Side-chain changes in a minibinder against a Rothia terrae DUF3168 protein

The target was the DUF3168 domain-containing protein from Rothia terrae.

Target sequence: MNPTEFVQTVLSQAIDVPVHSQVPLQVPDTFLLHTMTANRPVANGPVTASMDTSFAISVISPSNAKAFAIAQKVTEIFEDIYEQGKEVGSSGLAYFSAEMLPLKQPNVSAVTEKLSHQYNAQYRLIIT

Starting binder sequence: SAEEERRRIIELMHQINLAIVNILRFQQDNPNPDPDDQRENAALVARFDAAMADPNATSADYQAILDELLALLAKVIEHSQ

Here is the predicted structure of the unmutated complex.
């Protein structure tokens, strides 16, 4: 399964909020957004289709607490797949790492309570 | 350095996505959204998609998109009041 399909499937099966690879025109209250930022075949592995990927994954919500809780679940889900040797759609993880990024607020005043918050993480996933 | 450039682009991509979300939220809640603002947002999203597909795109390209999105967000907020 291609890397974007793997991430979409893993998150959609495990987390009960909408999961998107692009900002949808009708924006949900709370949702996950994932973007592949790197994709390379494994240079000296078996001839199998292993992909060394990086994903930017955001949890976006008007609620900071909801965004944080879901961000923790995302990390736990990938960690569990990696540690338990799980398969999703005949794919698995040979490697997993996560880097949480600092939360940045937009520089827009006046109606800040209506603005959404996000928790951002960069994931490196070697998908088998 | 190439490492610093990549990190700046990822940071900008996050900020761009959040700006787009906020623009769309204000427009969803507005019974009379300004169609010029809707067209401007769609054009900026298309520029963002094009930059992501371009291996030669730089952080300056993404910063320009973000700057325009933040200006649009300010207009959308003003129009919703």
């Amino acid at each position: 399964m291609n890397p974007t399909e793997f991430v979409q499937t893993v998150l959609s099966q495990a987390i009960d909020v909408p999961v998107h690879s692009q900002v949808p025109l009708q924006v949900p209250d709370t949702f996950l957004l994932h973007t592949m930022t790197a994709n390379r075949p494994v240079a000296n592995g078996p001839v199998t289709a292993s992909m060394d990927t990086s994903f930017a994954i955001s949890v976006i919500s008007p609620s900071n607490a909801k965004a944080f809780a879901i961000a923790q679940k995302v990390t736990e889900i990938f960690e569990d797949i990696y540690e338990q040797g799980k398969e999703v759609g005949s794919s698995g993880l040979a490697y997993f790492s996560a880097e949480m990024l600092p939360l940045k607020q937009p520089n827009v005043s006046a109606v800040t309570e209506k603005l959404s918050h996000q928790y951002n993480a960069q994931y490196r996933l070697i998908i088998t | 350095s190439a490492e610093e450039e990549r990190r700046r682009i990822i940071e900008l991509m996050h900020q761009i996505n959040l700006a787009i979300v906020n623009i769309l939220r204000f427009q969803q809640d507005n019974p009379n959204p300004d169609p010029d603002d809707q067209r401007e947002n769609a054009a900026l999203v298309a520029r963002f998609d094009a930059a992501m597909a371009d291996p030669n795109a730089t952080s300056a390209d993404y910063q320009a998109i973000l700057d325009e999105l933040l200006a649009l967000l300010a207009k959308v907020i003003e129009h919703s009041q």

All structures and binding outcomes described here were predicted by computation, and none was measured.

The first design introduced His14Asp/Val21Ala into helix 1 of the starting binder, the initial template. His14 had touched target Ala56 and hydrogen-bonded to Ser58, Gln118 and Asn120, while Val21 lay against target Val23, Phe31 and Ile60. Under these changes, predicted binding was far worse. No reliable pose emerged, so contacts could not apportion the blame.

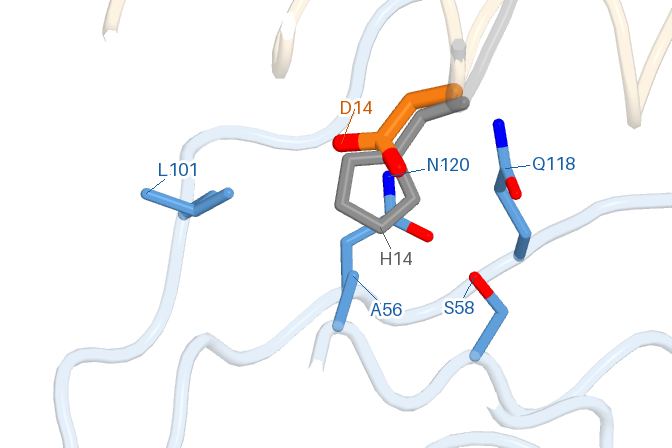
His14Asp overlaid on the template pose near target Ala56, Ser58 and Asn120, with the old side chain gray, the new one orange and target residues blue. Dashes in these pictures mark polar contacts in a single prediction; some don't hold up in repeat predictions, and the text doesn't count them.

Arg25His/Gln28Phe replaced two residues that hydrogen-bonded to the target backbone from Val27 to Asp29, with Arg25 also bonding to target Ser116. The computed effect was strongly unfavorable. The binder could not be placed with confidence, perhaps because those bonds had secured the end of helix 1.

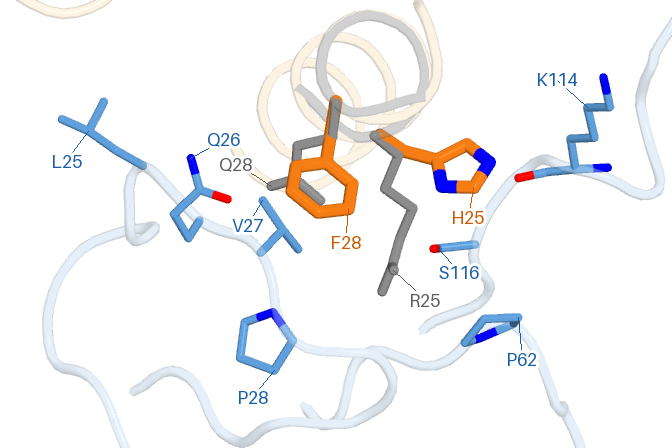
Arg25His/Gln28Phe overlaid on the template pose near target Gln26, Val27, Pro28 and Ser116.

His14Phe alone exchanged the histidine facing target Ala56, Ser58 and Asn120. It yielded a binder predicted to grip more firmly, which became the template. Phe14 gave up the side-chain hydrogen bonds but kept target Ala56 and Asn120 as neighbors and added Leu101, suggesting that this patch rewarded nonpolar packing over hydrogen bonding.

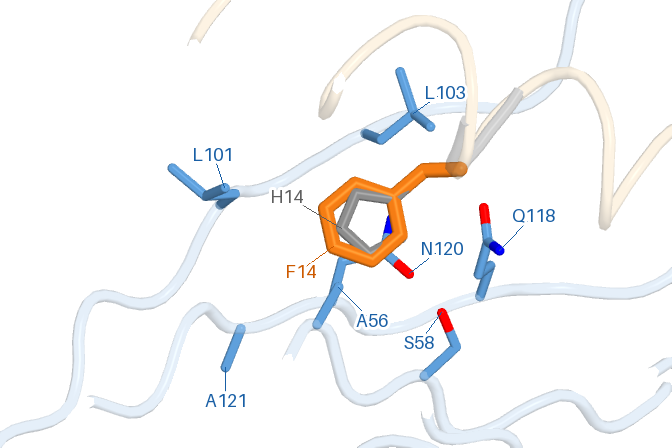
His14Phe beside target Ala56, Ser58, Leu101 and Asn120.

Val21Ala/Ala74Glu shortened the valine on target Val23, Phe31 and Ile60 and replaced a helix 3 alanine with no lasting contact. The modelled complex seemed more tightly bound, and both changes were kept. Ala21 retained target Phe31 and Ile60, while Glu74 met target Val108 and hydrogen-bonded to Ser109. Binder Leu18 and Asn22 also gained contacts, so closer seating, the new loop anchor or both may have helped.

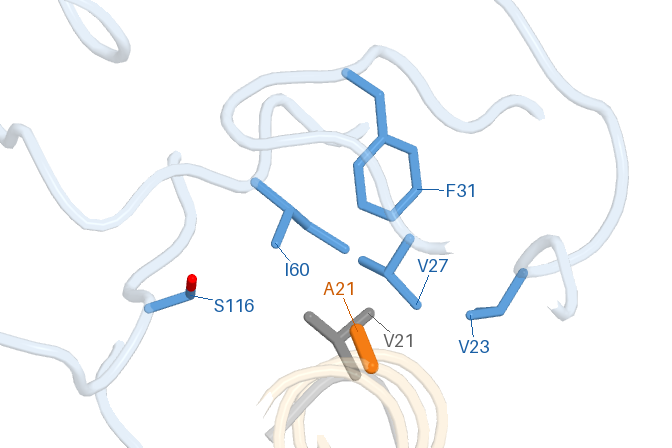
Val21Ala beside target Val23, Phe31 and Ile60.

Ile10Tyr/Phe26Tyr altered Ile10, which rested on target Thr37, and Phe26, which met target Thr112, Lys114 and Leu115. Predicted binding was essentially unaffected, and the template was retained. The pose differed, however, with Tyr10 on target Val27 and Thr112 and Tyr26 disengaged, so the result said little about tyrosine in the original arrangement.

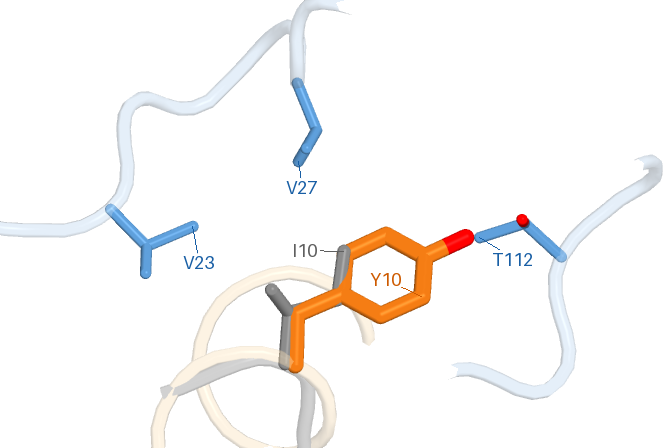
Ile10Tyr near target Val23, Val27 and Thr112, with the template overlaid on the new pose.

Ala21Val/Gln63Arg restored valine over target Phe31 and Ile60 and changed a helix 3 glutamine outside the interface. The predicted effect was unfavorable. Arg63 found no partner and Val21 regained target Val23, but binder Leu18 lost target Gln105 and His117, and binder Asn22 lost its packing against target Ser116. The larger side chain at position 21 probably held its neighbors away.

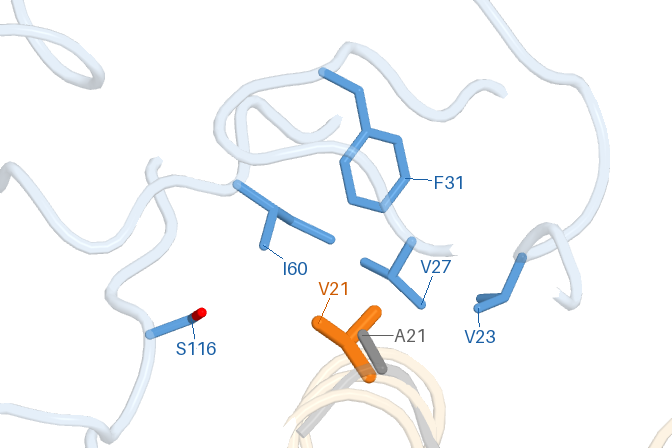
Ala21Val beside target Val23, Phe31 and Ile60.

Leu18Pro replaced a leucine nestled among target Gln105, Pro106 and Ser116 to Gln118. The resulting binder was expected to grip far less firmly. Pro18 reached only target Gln118, and binder Ala21, Asn22 and Phe26 also lost contacts. Lacking an amide hydrogen, proline probably distorted the helix as well as vacating the site.

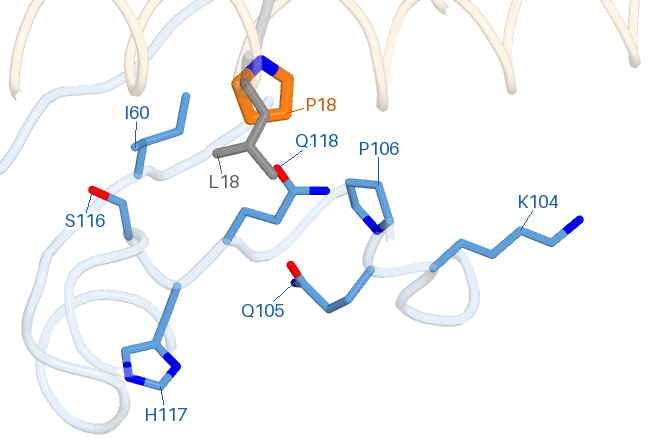
Leu18Pro among target Gln105, Pro106, His117 and Gln118.

Phe14Asp/Gln28His changed the ring on target Ala56, Leu101 and Asn120 and the glutamine bonded to the backbone of target Val27. The computed complex seemed much more loosely bound. No dependable pose was found. Both designs containing Asp14 fared this way, consistent with a cost for burying charge there, although neither isolated it.

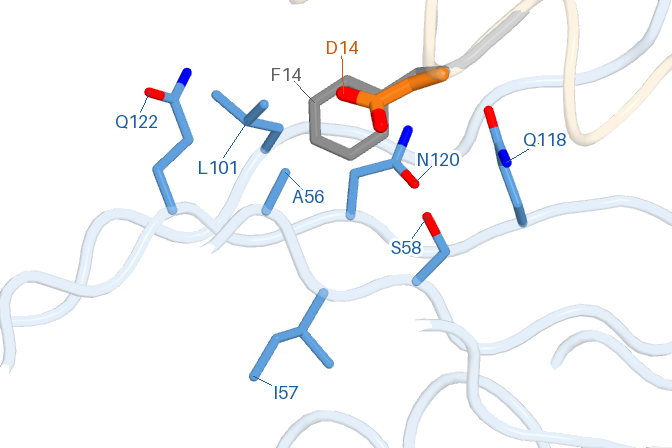
Phe14Asp overlaid on the template pose near target Ala56, Leu101 and Asn120.

Phe14Leu/Glu74Ala replaced the same ring and the glutamate holding target Val108 and Ser109. Modelled binding was about the same, and the template stood. Leu14 lay against target Leu103 and Asn120, and Ala74 left the loop. New contacts, from binder Glu11 to target Leu103 and binder Leu70 to target Pro106, may have offset the losses.

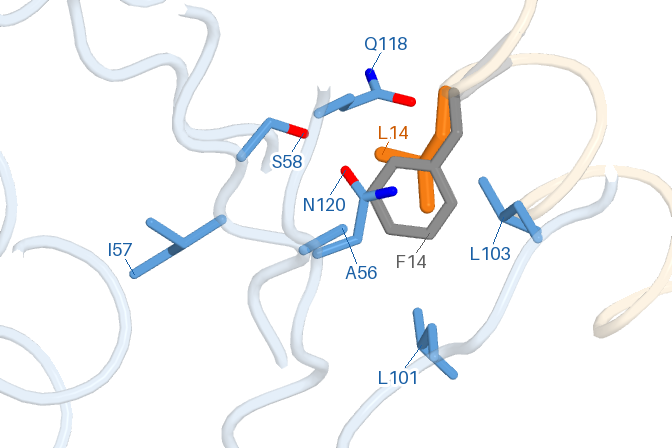
Phe14Leu beside target Ala56, Leu101, Leu103 and Asn120.

Leu18Phe/Ala21Lys enlarged the leucine beside target Pro106 and His117 and the alanine on target Phe31 and Ile60. The predicted effect was severely unfavorable, and the binder's placement was left uncertain. Crowding at either position, or a charge against nonpolar residues, could have been responsible.

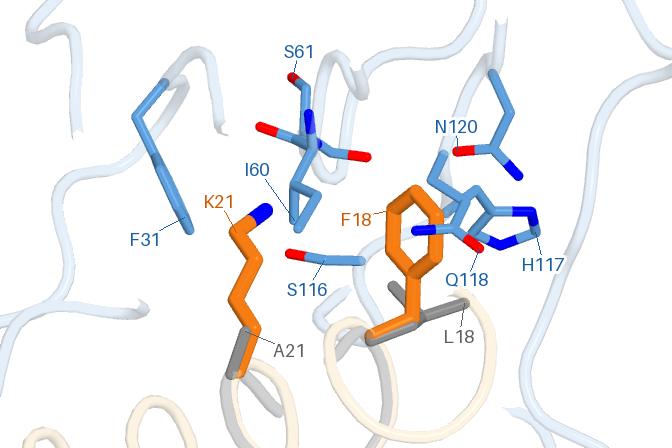
Leu18Phe/Ala21Lys overlaid on the template pose near target Phe31, Ile60 and His117.

Gln15Asp/Asp49Thr changed a glutamine that grazed target Gln118 and a helix 2 aspartate with no stable target contact. This gave a binder predicted to hold more firmly, and both changes entered the template. Asp15 formed a salt bridge with target Lys104, which binder Phe14 now touched too, although binder Arg25 lost its bridge to target Asp29. Thr49 stayed outside the interface, making the new charge pair the likelier, though unproven, cause.

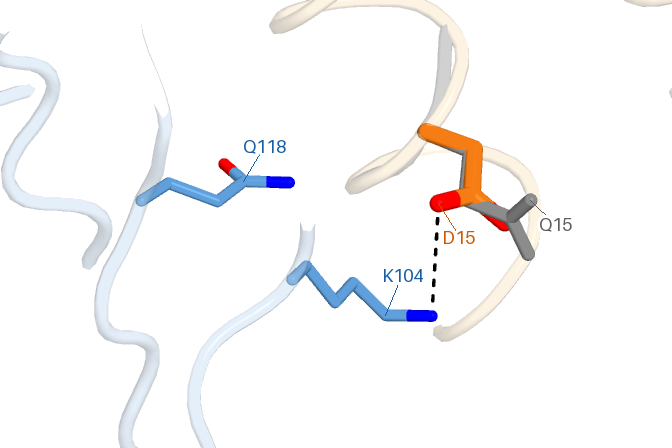
Gln15Asp beside target Lys104 and Gln118.

Phe14Thr/Asn22Phe removed the ring on target Ala56, Leu101, Lys104 and Asn120 and the amide bonded to the backbone of target Ser116. The modelled complex seemed far looser. Thr14 hydrogen-bonded to target Lys104 but missed Ala56 and Leu101, while Phe22 touched target Thr112 and Ser116 without the backbone bond. Either loss could have mattered.

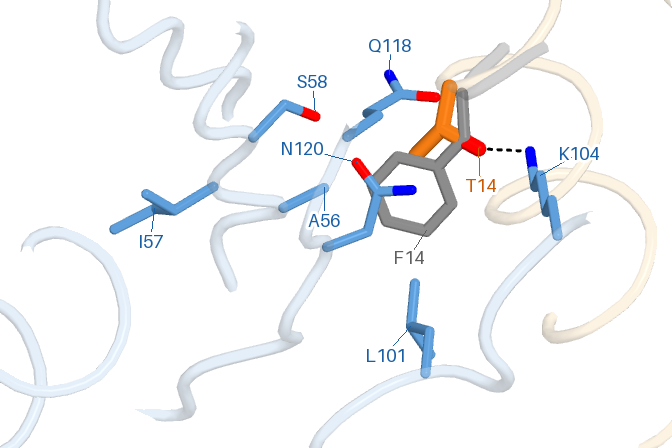
Phe14Thr beside target Ala56, Leu101, Lys104 and Asn120.

Arg7Thr/Leu18Ile changed an arginine by then lacking a steady partner and the leucine among target Ile60, Gln105, Pro106, His117 and Gln118. Under this pair, computed binding was far worse. Thr7 remained unengaged, and Ile18 met only target Ile60, Ser116 and Gln118. Isoleucine branches nearer the backbone and probably fitted this site poorly despite its similar chemistry.

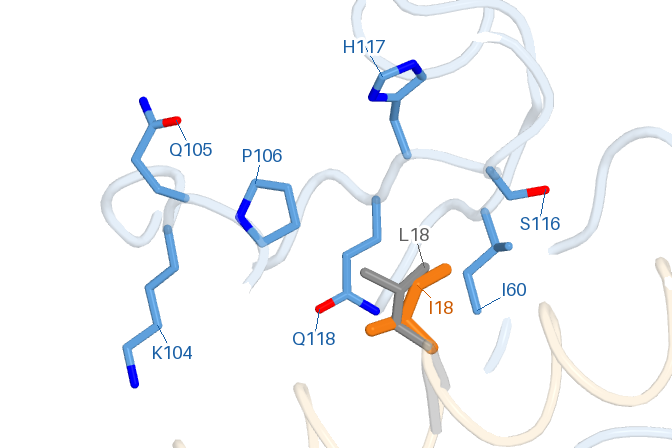
Leu18Ile among target Ile60, Gln105, Pro106 and Gln118.

Asn17Glu/Glu74Pro replaced the asparagine on target Val23 and Leu33 and the glutamate now bonded to target Ser109 and Ala110. The expected effect on binding was unfavorable. Glu17 kept its packing and added a hydrogen bond to target Thr35, but Pro74 lost the loop. That loss, or strain in helix 3, may have outweighed the new bond.

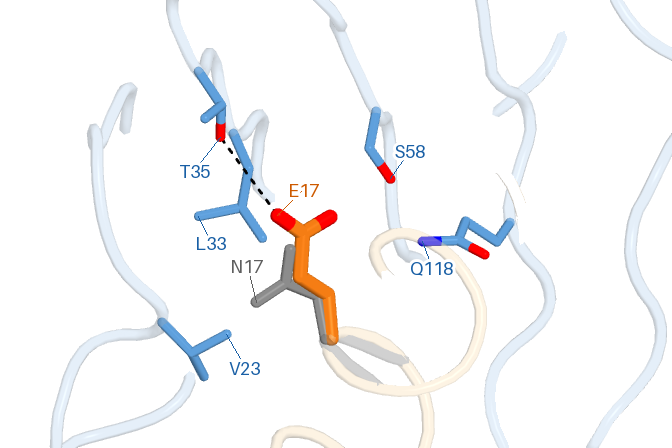
Asn17Glu beside target Val23, Leu33 and Thr35.

Arg6Ser/Asn22Ala shortened an arginine that brushed target Thr37, Ala38 and Ser54 and the asparagine on target Leu115 and Ser116. The binder was predicted to grip less firmly than the template. Ser6 made no lasting contact, and Ala22 only skimmed target Leu115. The missing bond to the target backbone, also absent with Phe22, was a plausible cause.

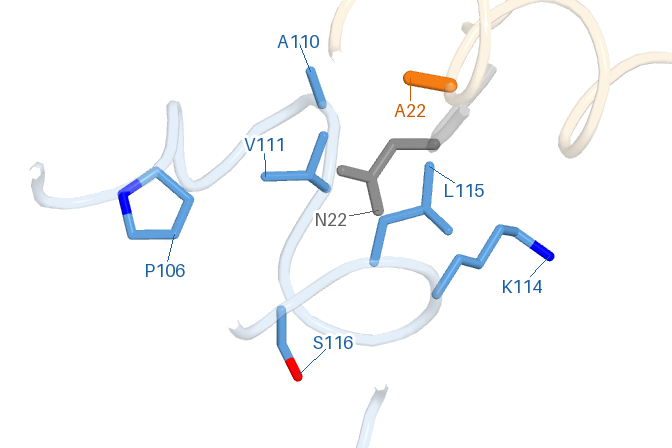
Asn22Ala beside target Lys114, Leu115 and Ser116.

Asp15Gln/Glu74Ala returned the partners of target Lys104 and the Val108 to Ala110 loop to their starting identities. The predicted complex seemed more loosely bound. Gln15 scarcely reached target Lys104, binder Glu11 lost its bridge to that lysine, and Ala74 was disengaged. Since Ala74 had been tolerated alongside Leu14, the lost salt bridges may have mattered more.

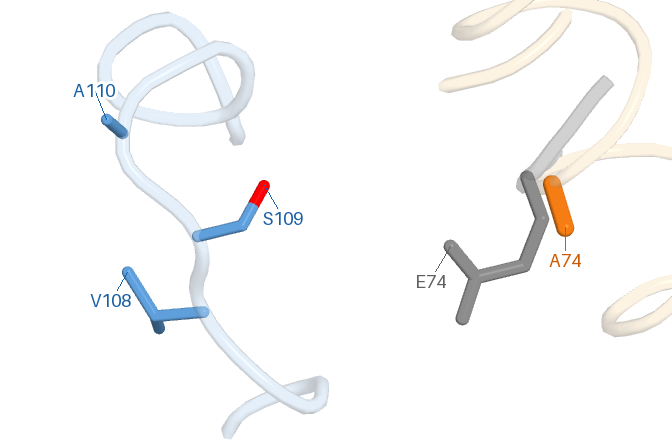
Glu74Ala beside target Val108, Ser109 and Ala110.

Phe14Val/Leu24Val shrank the ring on target Ala56, Leu101, Lys104 and Asn120 and the leucine on target Val27. Modelled binding was worse. Val24 preserved its contact, whereas Val14 kept only target Leu101 and Asn120, suggesting that valine was too short to fill the patch.

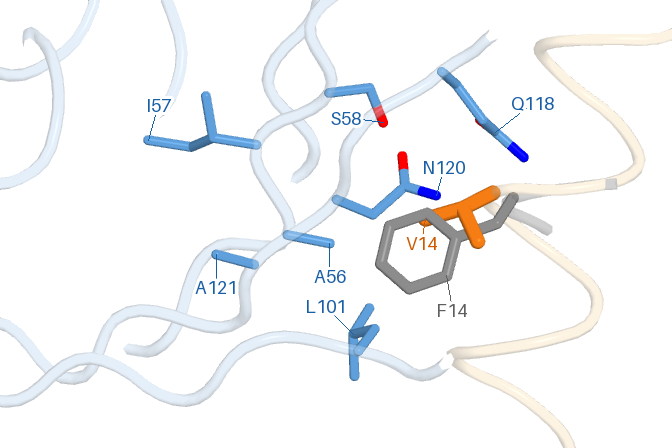
Phe14Val beside target Ala56, Leu101 and Asn120.

Gln28Glu/Glu74Lys altered the glutamine bonded to target Val27 and reversed the charge facing target Ser109 and Ala110. The computed effect was unfavorable. Glu28 kept the backbone bond, but Lys74 merely touched target Val108. Lysine cannot accept hydrogen bonds from backbone amides as a carboxylate can, which may explain the result.

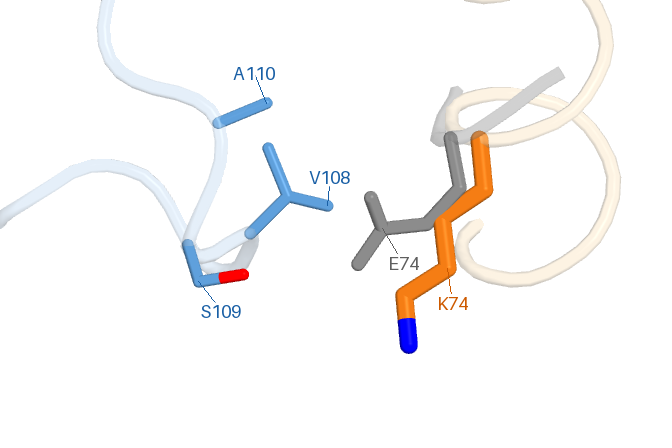
Glu74Lys beside target Val108, Ser109 and Ala110.

Glu11Leu/Ile77Glu replaced a glutamate paired with target Lys104 and an isoleucine resting on target Ala110. It yielded a binder predicted to grip far less firmly. Leu11 hardly reached target Leu101, Glu77 lay against target Val111, and binder Phe14 and Leu18 lost contacts. Both the broken salt bridge and a charge on a nonpolar surface were plausible causes.

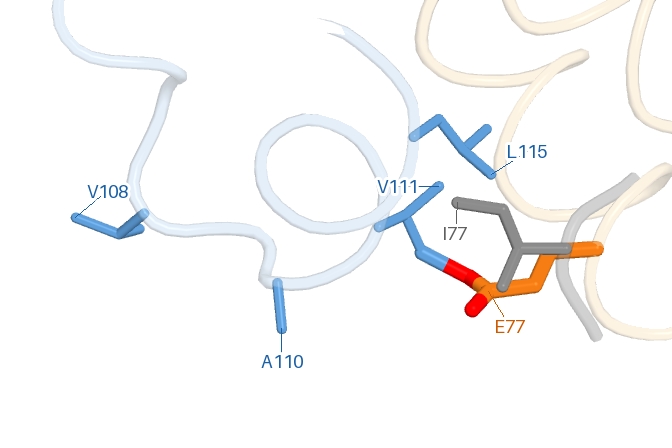
Ile77Glu beside target Val108, Ala110 and Val111.

The best design overall carried His14Phe/Gln15Asp/Val21Ala/Asp49Thr/Ala74Glu and was predicted, with a confidently modelled interface, to bind far better than the starting binder.

Final binder sequence: SAEEERRRIIELMFDINLAIANILRFQQDNPNPDPDDQRENAALVARFTAAMADPNATSADYQAILDELLALLEKVIEHSQ

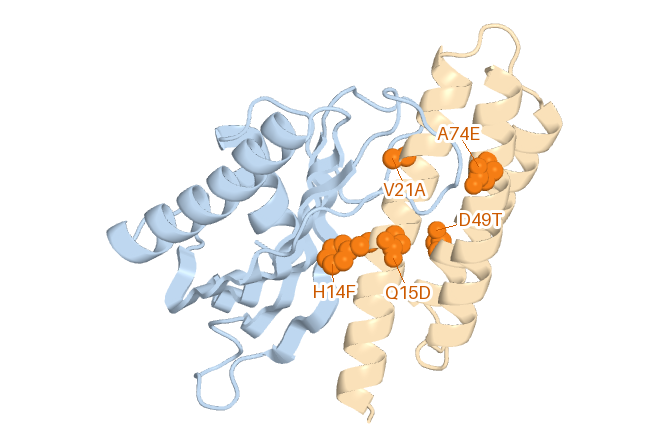
The final complex, with the target pale blue, the binder pale orange and side chains that differ from the start as orange spheres.

Taken together, the predictions favored an interface carried by binder helix 1, with a large nonpolar residue at position 14, leucine at 18 and a small alanine at 21. Phe14 was the only gain isolated by a single change, although leucine there appeared tolerable. Around this core, they favored acidic residues at binder positions 11 and 15 facing target Lys104, and hydrogen bonds to the target backbone from binder Asn22, Arg25 and Gln28. On helix 3, they favored Glu74 flanked by nonpolar Leu73 and Ile77 against the target's Val108 to Ala110 loop, though the glutamate was dispensable in one design.

The predictions disfavored proline at binder position 18. On the less certain evidence of paired changes, they also disfavored aspartate, threonine or valine at 14, isoleucine or phenylalanine at 18, larger residues at 21, proline or lysine at 74, glutamate at 77, and removal of the side chains that paired with target Lys104 or bonded to the backbone of target Ser116.